Reading a nanobody interface on a plasmid stabilization system protein, one edit at a time

The surface covered here is mostly helical. Its middle is greasy, built from leucine, valine, isoleucine, phenylalanine and tyrosine side chains, while acidic residues, an arginine and a glutamine lie around it. It belongs to a plasmid stabilization system protein from Bacteroidia, and the binder laid over it is a nanobody, a single antibody domain that reaches its target mainly through three loops, CDR1, CDR2 and CDR3. Every structure and every binding effect described below is computed, not measured, so experiments could disagree.

Target sequence: MEDYKISWTSRAVKDLRKIYNFYTEQIGEDKAFEIIQSLVNQVDILSDSKFVEIGAVDEQFSHLKRTYKKLIEHNIKITYRTSDNSNTVYINRVFDTRQNPNKNK

Starting nanobody sequence: QVQLQESGGGLVQAGGSLRLSCAASGSINVLYDLTWYRQAPGKQREWVATMEPAEPDRYASSVEGRFTLSRDNAKNTVYLQMNSLKPEDTAVYYCNLKNFGREYWGQGTQVTVSS

Folding the sequences together gives this model.
Amino acid sequence: MEDYKISWTSRAVKDLRKIYNFYTEQIGEDKAFEIIQSLVNQVDILSDSKFVEIGAVDEQFSHLKRTYKKLIEHNIKITYRTSDNSNTVYINRVFDTRQNPNKNK
Amino acid sequence: QVQLQESGGGLVQAGGSLRLSCAASGSINVLYDLTWYRQAPGKQREWVATMEPAEPDRYASSVEGRFTLSRDNAKNTVYLQMNSLKPEDTAVYYCNLKNFGREYWGQGTQVTVSS
């Protein structure tokens, strides 16, 4: 079974840093790091082709030409898409779902 | 949590090439800034090159055009390809990972460039 490569977009990396900073203030640095690690581990599961489809379609991005999917972990949504041409999963955004959903585009 | 191991150093004649490796444990390493530093005897440690996630690689002016960073995510390893080596490149080379309030150092690998 062929595995997908995981590619984090610049925006997704910046989103992770914002989440890390926010949770560091709310619950402390060690717990914030645990959240970041859990998110990264969930993303790594997407590299296995049998698990890449476990996310639901993200309807907030349905107006775009590409179809985006989502995973939710610790109240945080991870938006991604796949490219079979490059055998890659692109991680597009990482949002705290307790915020206004219209701001995670 | 993350452990770093450099390898690939050695003795090479001027004009030669070496490829250094920085192997990391753990799956998060693709999101860390990876920086190579070097330190020659009796000198201060100096910055060589940095790989930032989703950003262009950056190089010190003294090595730009001769050194190239690359990554093998399946092996959790970053490489520093060093071409056209000069005696002044002789140093212990260290890799450093930094992000999310965490910083890790390797123990270093010796590079010696003879004239």

Residues are numbered sequentially along each chain, not by an antibody scheme. In the starting model, the binder's CDR3 supplies F100, which sits among the target's L16, R17, Y20, F33 and I36, and R102, which forms salt bridges with the target's E29 and D30 and lies against F33. From CDR1, the binder's L31 touches the target's W8, L16 and V40, I28 touches Q37 and V40, and S27 hydrogen-bonds to D44. From CDR2, the binder's P53 meets V13, A54 meets S10, and E55 hydrogen-bonds to S10. This design is the first baseline. Each candidate below changes the current baseline, and replaces it only if it is predicted to bind better.

What happens if the leucine at binder position 31, in CDR1, becomes a larger, aromatic phenylalanine, L31F?

Prediction: binding is improved, and F31 joins the baseline. L31 touches the target's W8, L16 and V40; F31 keeps all three and adds V13. Elsewhere, the binder's N29 gains a hydrogen bond to Q37 and N99 now touches F33, although F100 loses its backbone hydrogen bond to Y20 and its contact with F33. A plausible reason for the net gain is that the bigger ring covers more of a greasy patch.

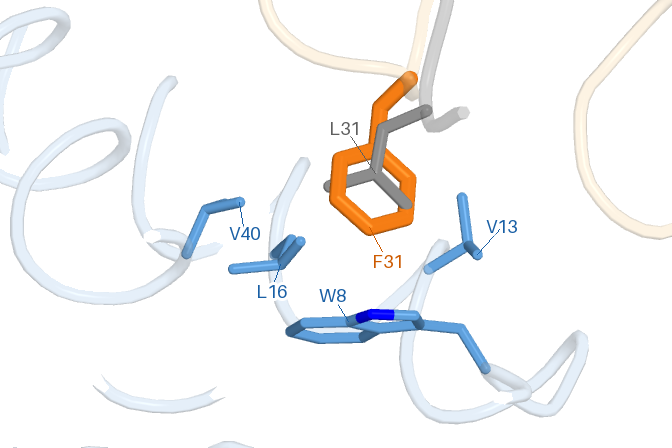
Close-up of L31F, with the old side chain in gray, the new one in orange and the target's W8, V13, L16 and V40 in blue. Here and below, any dashes link polar atoms that lie close in one sampled model; the text follows the consensus of the predictions, so the two can differ.

Suppose position 31 returns to leucine while the CDR2 alanine at 54 is trimmed to glycine: F31L with A54G. How does this pair compare with the baseline?

Prediction: binding is reduced, and the baseline stays. L31 still touches the target's W8, V13 and L16 but not V40, and G54 has almost no contact with S10, which A54 touches. The whole pose shifts. It gains a hydrogen bond from the binder's S27 to D44 and a salt bridge from E52 to R17, but loses the hydrogen bonds from N29 to Q37 and from E55 to S10. Both edits remove nonpolar bulk, which may contribute, but the pair cannot show which one matters more.

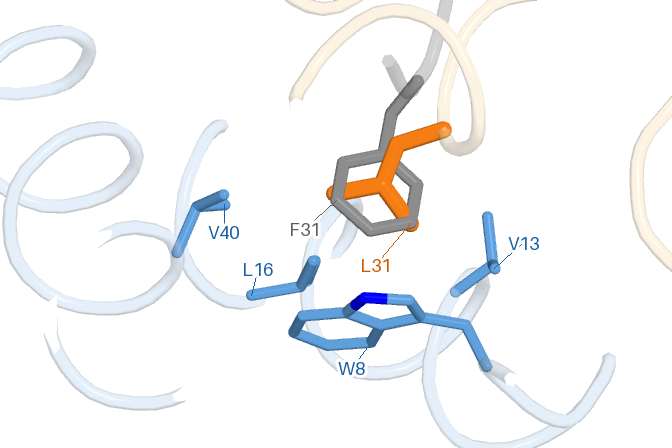
Close-up of F31L, with the target's W8, V13, L16 and V40.

At the start of CDR1, what does exchanging a small serine for an asparagine do, in candidate S27N?

Prediction: binding is unchanged, so the baseline keeps S27. In this baseline S27 only grazes the target's F33 and Q37, whereas N27 makes a hydrogen bond to Q37. The longer amide side chain probably explains the new bond, but one extra polar contact at the rim does not translate into a predicted gain here.

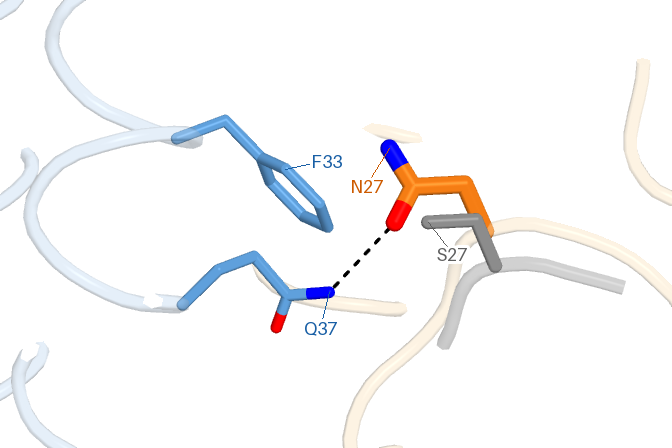
Close-up of S27N, with the target's F33 and Q37.

Now two loops change together: F31M in CDR1 puts a flexible, nonaromatic side chain at 31, and R102W in CDR3 swaps a charged side chain for a large aromatic one. Does the pair help?

Prediction: the pair is strongly deleterious, and the baseline stands. It gives up F31's contacts with the target's W8, V13, L16 and V40, along with R102's salt bridges to E29 and D30. No dependable pose emerges for the candidate, so its new contacts cannot be read. Tryptophan cannot replace arginine's positive charge, a likely part of the problem, but the separate effect of methionine stays unknown.

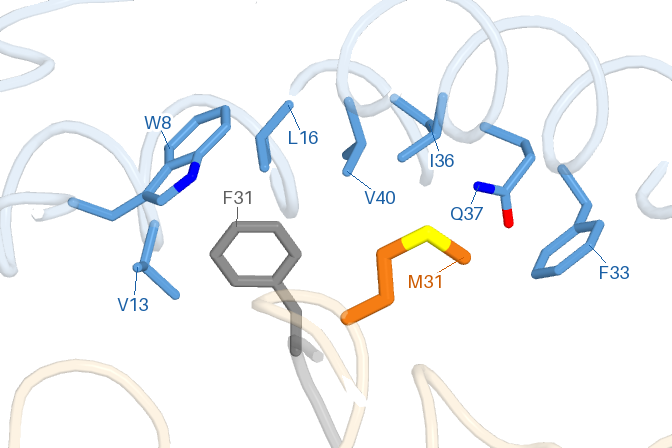
Close-up of F31M, with the target's W8, V13, L16, F33, I36, Q37 and V40.

What if the aromatic residue in CDR3 moves one place along, with N99W and F100N made together?

Prediction: binding is greatly reduced, and neither edit is kept. In the baseline, N99 touches the target's F33, and F100 lies against L16, R17, Y20 and I36. The model finds no reliable placement for W99 and N100. One inference is that a polar asparagine suits the greasy pocket around position 100 poorly, though the bulky tryptophan next door could be equally to blame.

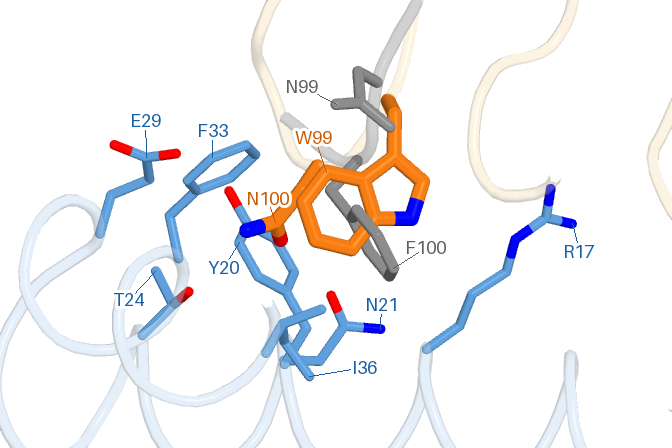
Close-up of N99W and F100N laid onto the earlier design's pose, with the target's R17, Y20, N21, T24, E29, F33 and I36.

Can histidine, a shorter side chain with a weaker claim to positive charge, stand in for the CDR3 arginine in candidate R102H?

Prediction: the edit is highly deleterious, so R102 remains. This time nothing else changes, and the loss belongs to this position alone. R102 pairs with the target's E29 and D30 and rests on F33; with H102 the complex has no pose worth trusting. Histidine is mostly uncharged near neutral pH, so it is probably a poor partner for two acids.

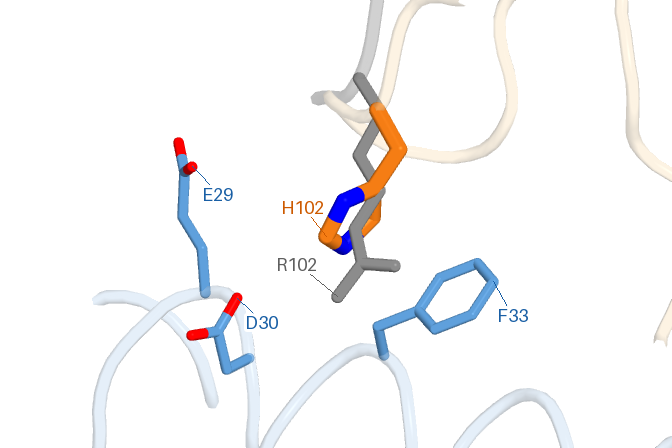
Close-up of R102H, with the target's E29, D30 and F33.

Two gentler exchanges come next, both in CDR3: F100Y adds a hydroxyl to the ring, and R102K keeps the positive charge. Are they tolerated together?

Prediction: binding is weakened severely, and the baseline is retained. The residues replaced are F100, which touches the target's L16, R17, Y20 and I36, and R102, which bridges E29 and D30. The candidate's own contacts cannot be resolved. Tyrosine's polar hydroxyl may be unwelcome among nonpolar side chains, but lysine might be at fault instead, and the pair does not separate them.

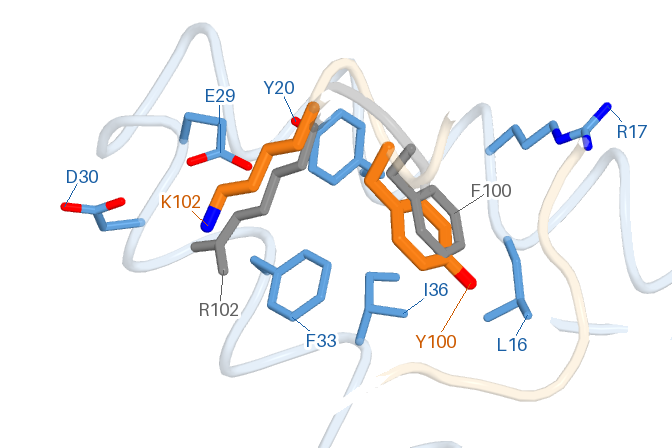
Close-up of F100Y and R102K laid onto the earlier design's pose, with the target's L16, R17, Y20, E29, D30, F33 and I36.

What follows if the same loop takes G101N, which adds a side chain, and R102G, which removes one?

Prediction: the combination is strongly deleterious, and the baseline does not move. G101 offers a backbone hydrogen bond to the target's Y20, and R102 holds its salt bridges to E29 and D30. No trustworthy pose shows what N101 and G102 do. Glycine has no side chain with which to form a salt bridge, which fits the loss, while the share due to N101 remains open.

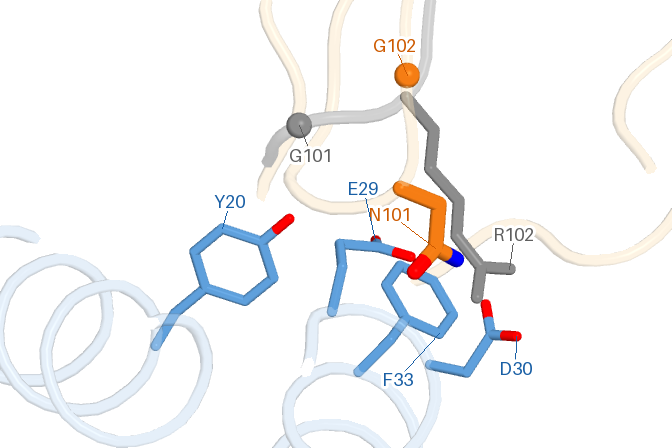
Close-up of G101N and R102G laid onto the earlier design's pose, with the target's Y20, E29, D30 and F33.

Consider F31Y, which keeps the CDR1 ring but adds a hydroxyl, made together with R102S in CDR3. What is the effect?

Prediction: binding is much reduced, and both edits are dropped. F31's contacts are with the target's W8, V13, L16 and V40; R102's are with E29, D30 and F33. The candidate again lacks a dependable pose. Serine is short and uncharged, so losing the salt bridges is a reasonable explanation, but Y31 cannot be judged from this pair.

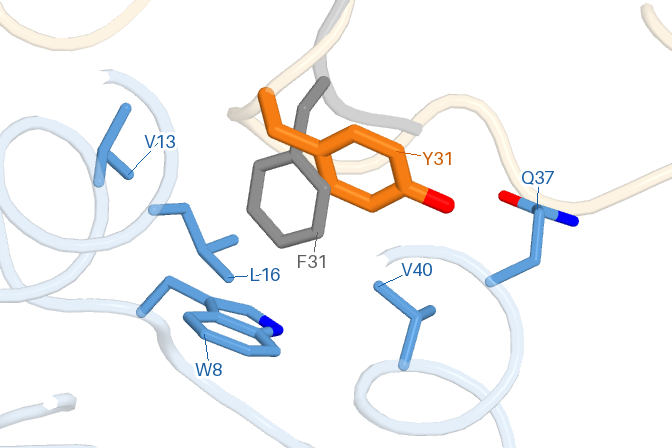
Close-up of F31Y, with the target's W8, V13, L16, Q37 and V40.

In CDR1, what changes when a nonpolar valine gives way to a long, positively charged arginine, V30R?

Prediction: the edit strengthens binding, and R30 enters the baseline beside F31. V30 has no steady contact with the target, while R30 forms a salt bridge with D44. The binder's F100 also regains contact with F33. The likely reason is simple: a positive side chain now meets a negative one, at a position that was contributing little.

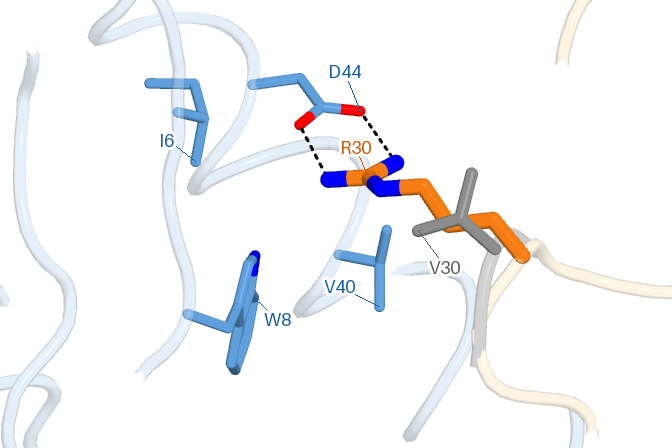
Close-up of V30R, with the target's I6, W8, V40 and D44.

Back in CDR3, is a nonpolar side chain enough at position 100, or does the ring matter? Candidate F100L asks.

Prediction: binding is sharply reduced, and F100 stays. F100 touches the target's L16, R17, Y20, F33 and I36. L100 keeps Y20, F33 and I36 and makes a backbone hydrogen bond to Y20, but loses L16 and R17. Leucine is nonpolar yet smaller and not aromatic, so it probably fills this site less well.

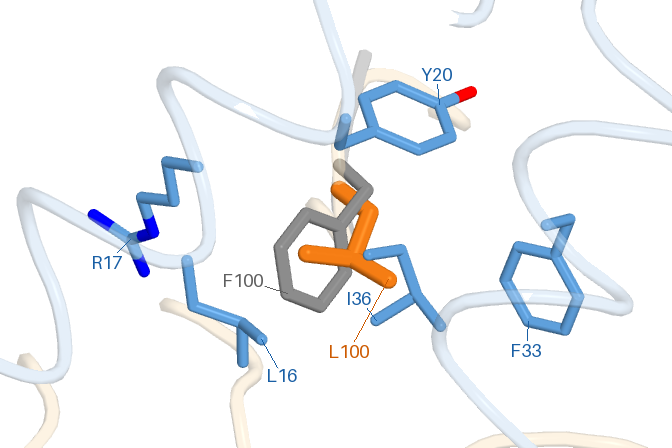
Close-up of F100L, with the target's L16, R17, Y20, F33 and I36.

Two CDR1 edits seen earlier in other settings now meet on the R30 baseline: S27N and F31L. What does the pair do?

Prediction: binding is improved, so the baseline now carries N27, R30 and L31. S27 barely reaches the target's F33, while N27 hydrogen-bonds to Q37. L31 touches only W8, where F31 also touched V13, L16 and V40. In exchange, the binder's I28 gains a backbone hydrogen bond to Q37, N29 touches V40 and A54 touches T9. The new polar contacts may outweigh the lost greasy ones, but the two edits are not tested separately on this baseline, so neither earns the credit alone.

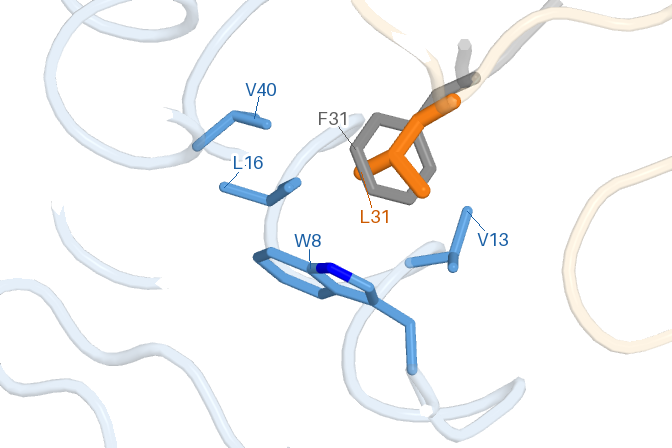
Close-up of F31L, with the target's W8, V13, L16 and V40.

What if the CDR3 asparagine at 99 becomes a longer, positively charged lysine, N99K?

Prediction: the edit is markedly deleterious, and N99 is kept. K99 still touches the target's F33 and even adds a hydrogen bond to Q37. Yet the binder's N27 and I28 lose their hydrogen bonds to Q37, and N29 loses contact with it. L31 gains V40, and G101 gains a backbone hydrogen bond to Y20. Perhaps the long lysine disturbs CDR1's hold on Q37, so a gain at one residue costs more nearby.

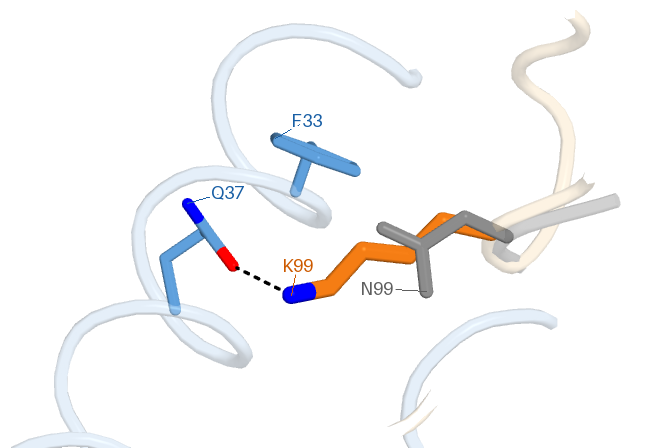
Close-up of N99K, with the target's F33 and Q37.

Does position 27 care about charge? N27D replaces a neutral amide with a negatively charged side chain of similar size.

Prediction: the edit is neutral, and the baseline keeps N27. Both N27 and D27 hydrogen-bond to the target's Q37. The matching contact is consistent with the unchanged result, and glutamine, being polar but uncharged, can plausibly accommodate either.

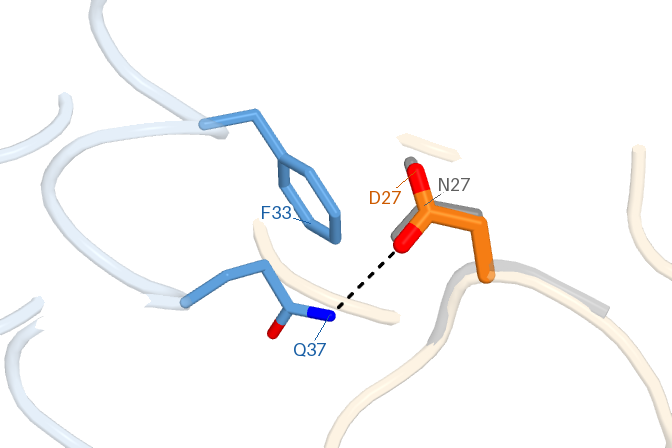
Close-up of N27D, with the target's F33 and Q37.

How strict is position 99 about length? N99Q keeps the amide but makes the side chain slightly longer.

Prediction: binding is weakened, though not drastically, and N99 remains. Both N99 and Q99 touch the target's F33, so the listed contacts do not explain the loss. The extra length may fit less comfortably, but that is only a guess.

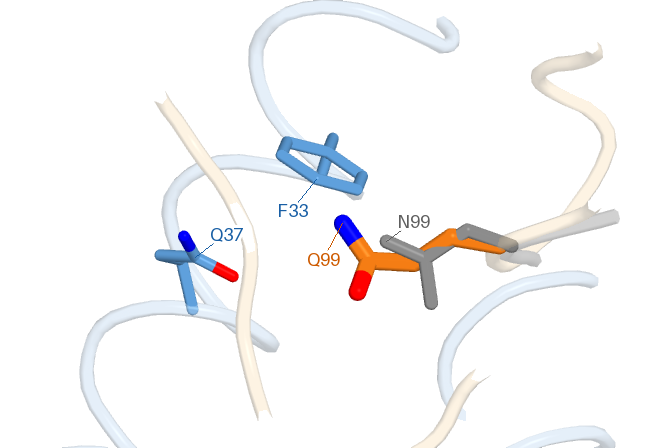
Close-up of N99Q, with the target's F33 and Q37.

Finally for CDR3's arginine, what does a short, neutral, polar replacement do, in candidate R102N?

Prediction: binding is reduced by a wide margin, and R102 stays in the baseline. R102 has salt bridges to the target's E29 and D30 and lies against F33; N102 hardly reaches Y20 or F33 and makes neither bridge. The binder's I28 also loses its backbone hydrogen bond to Q37. Without a positive charge, asparagine cannot form those salt bridges, the most likely reason for the drop.

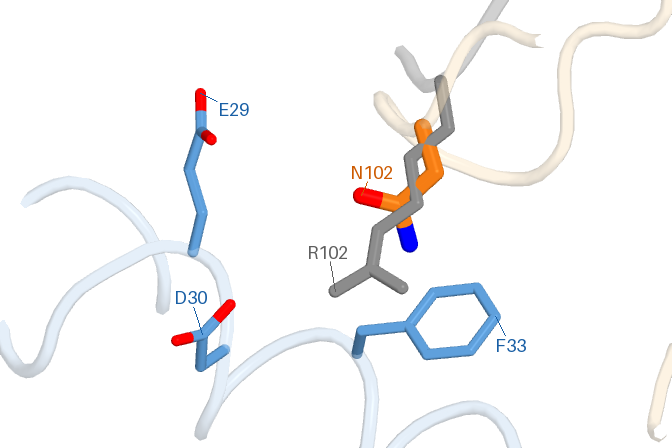
Close-up of R102N, with the target's E29, D30 and F33.

The best design overall is therefore the baseline with S27N and V30R, and with leucine at 31 as in the starting nanobody. Its predicted binding is far stronger than the start's.

Final nanobody sequence: QVQLQESGGGLVQAGGSLRLSCAASGNINRLYDLTWYRQAPGKQREWVATMEPAEPDRYASSVEGRFTLSRDNAKNTVYLQMNSLKPEDTAVYYCNLKNFGREYWGQGTQVTVSS

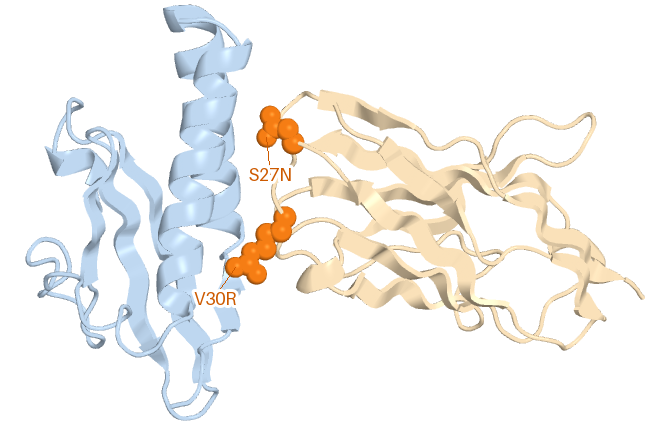
The whole final complex, with the target in pale blue, the binder in pale orange and the side chains that differ from the start as orange spheres.

What does this target want from a binder? The predictions favor an aromatic, nonpolar side chain at binder position 100, set among the target's L16, R17, Y20, F33 and I36. Phenylalanine is the best choice tried: leucine alone is much worse, while tyrosine and asparagine fail only in pairs, leaving their own effects uncertain. They also favor arginine at 102, facing E29 and D30. Histidine and asparagine each fail alone there; lysine, tryptophan, glycine and serine were tried only alongside other edits, so even lysine's failure is not proof against it.

At position 30, a positive side chain that can reach D44 is favored over valine. Position 27 suits a small polar residue able to hydrogen-bond to Q37, with asparagine and aspartate predicted equal. Position 31 needs a nonpolar side chain near W8, but the choice depends on its surroundings: phenylalanine helps in the starting design, whereas leucine belongs to the better pair with N27. At 99, the predictions favor keeping asparagine, since both longer replacements lose. In CDR2, P53, A54 and E55 support the edge near V13, T9 and S10; trimming A54 to glycine is a doubtful move, though it was never tested alone.

The broader lesson is to match charge with charge at the acidic rim, fill the greasy center, and judge a new contact by what it costs its neighbors.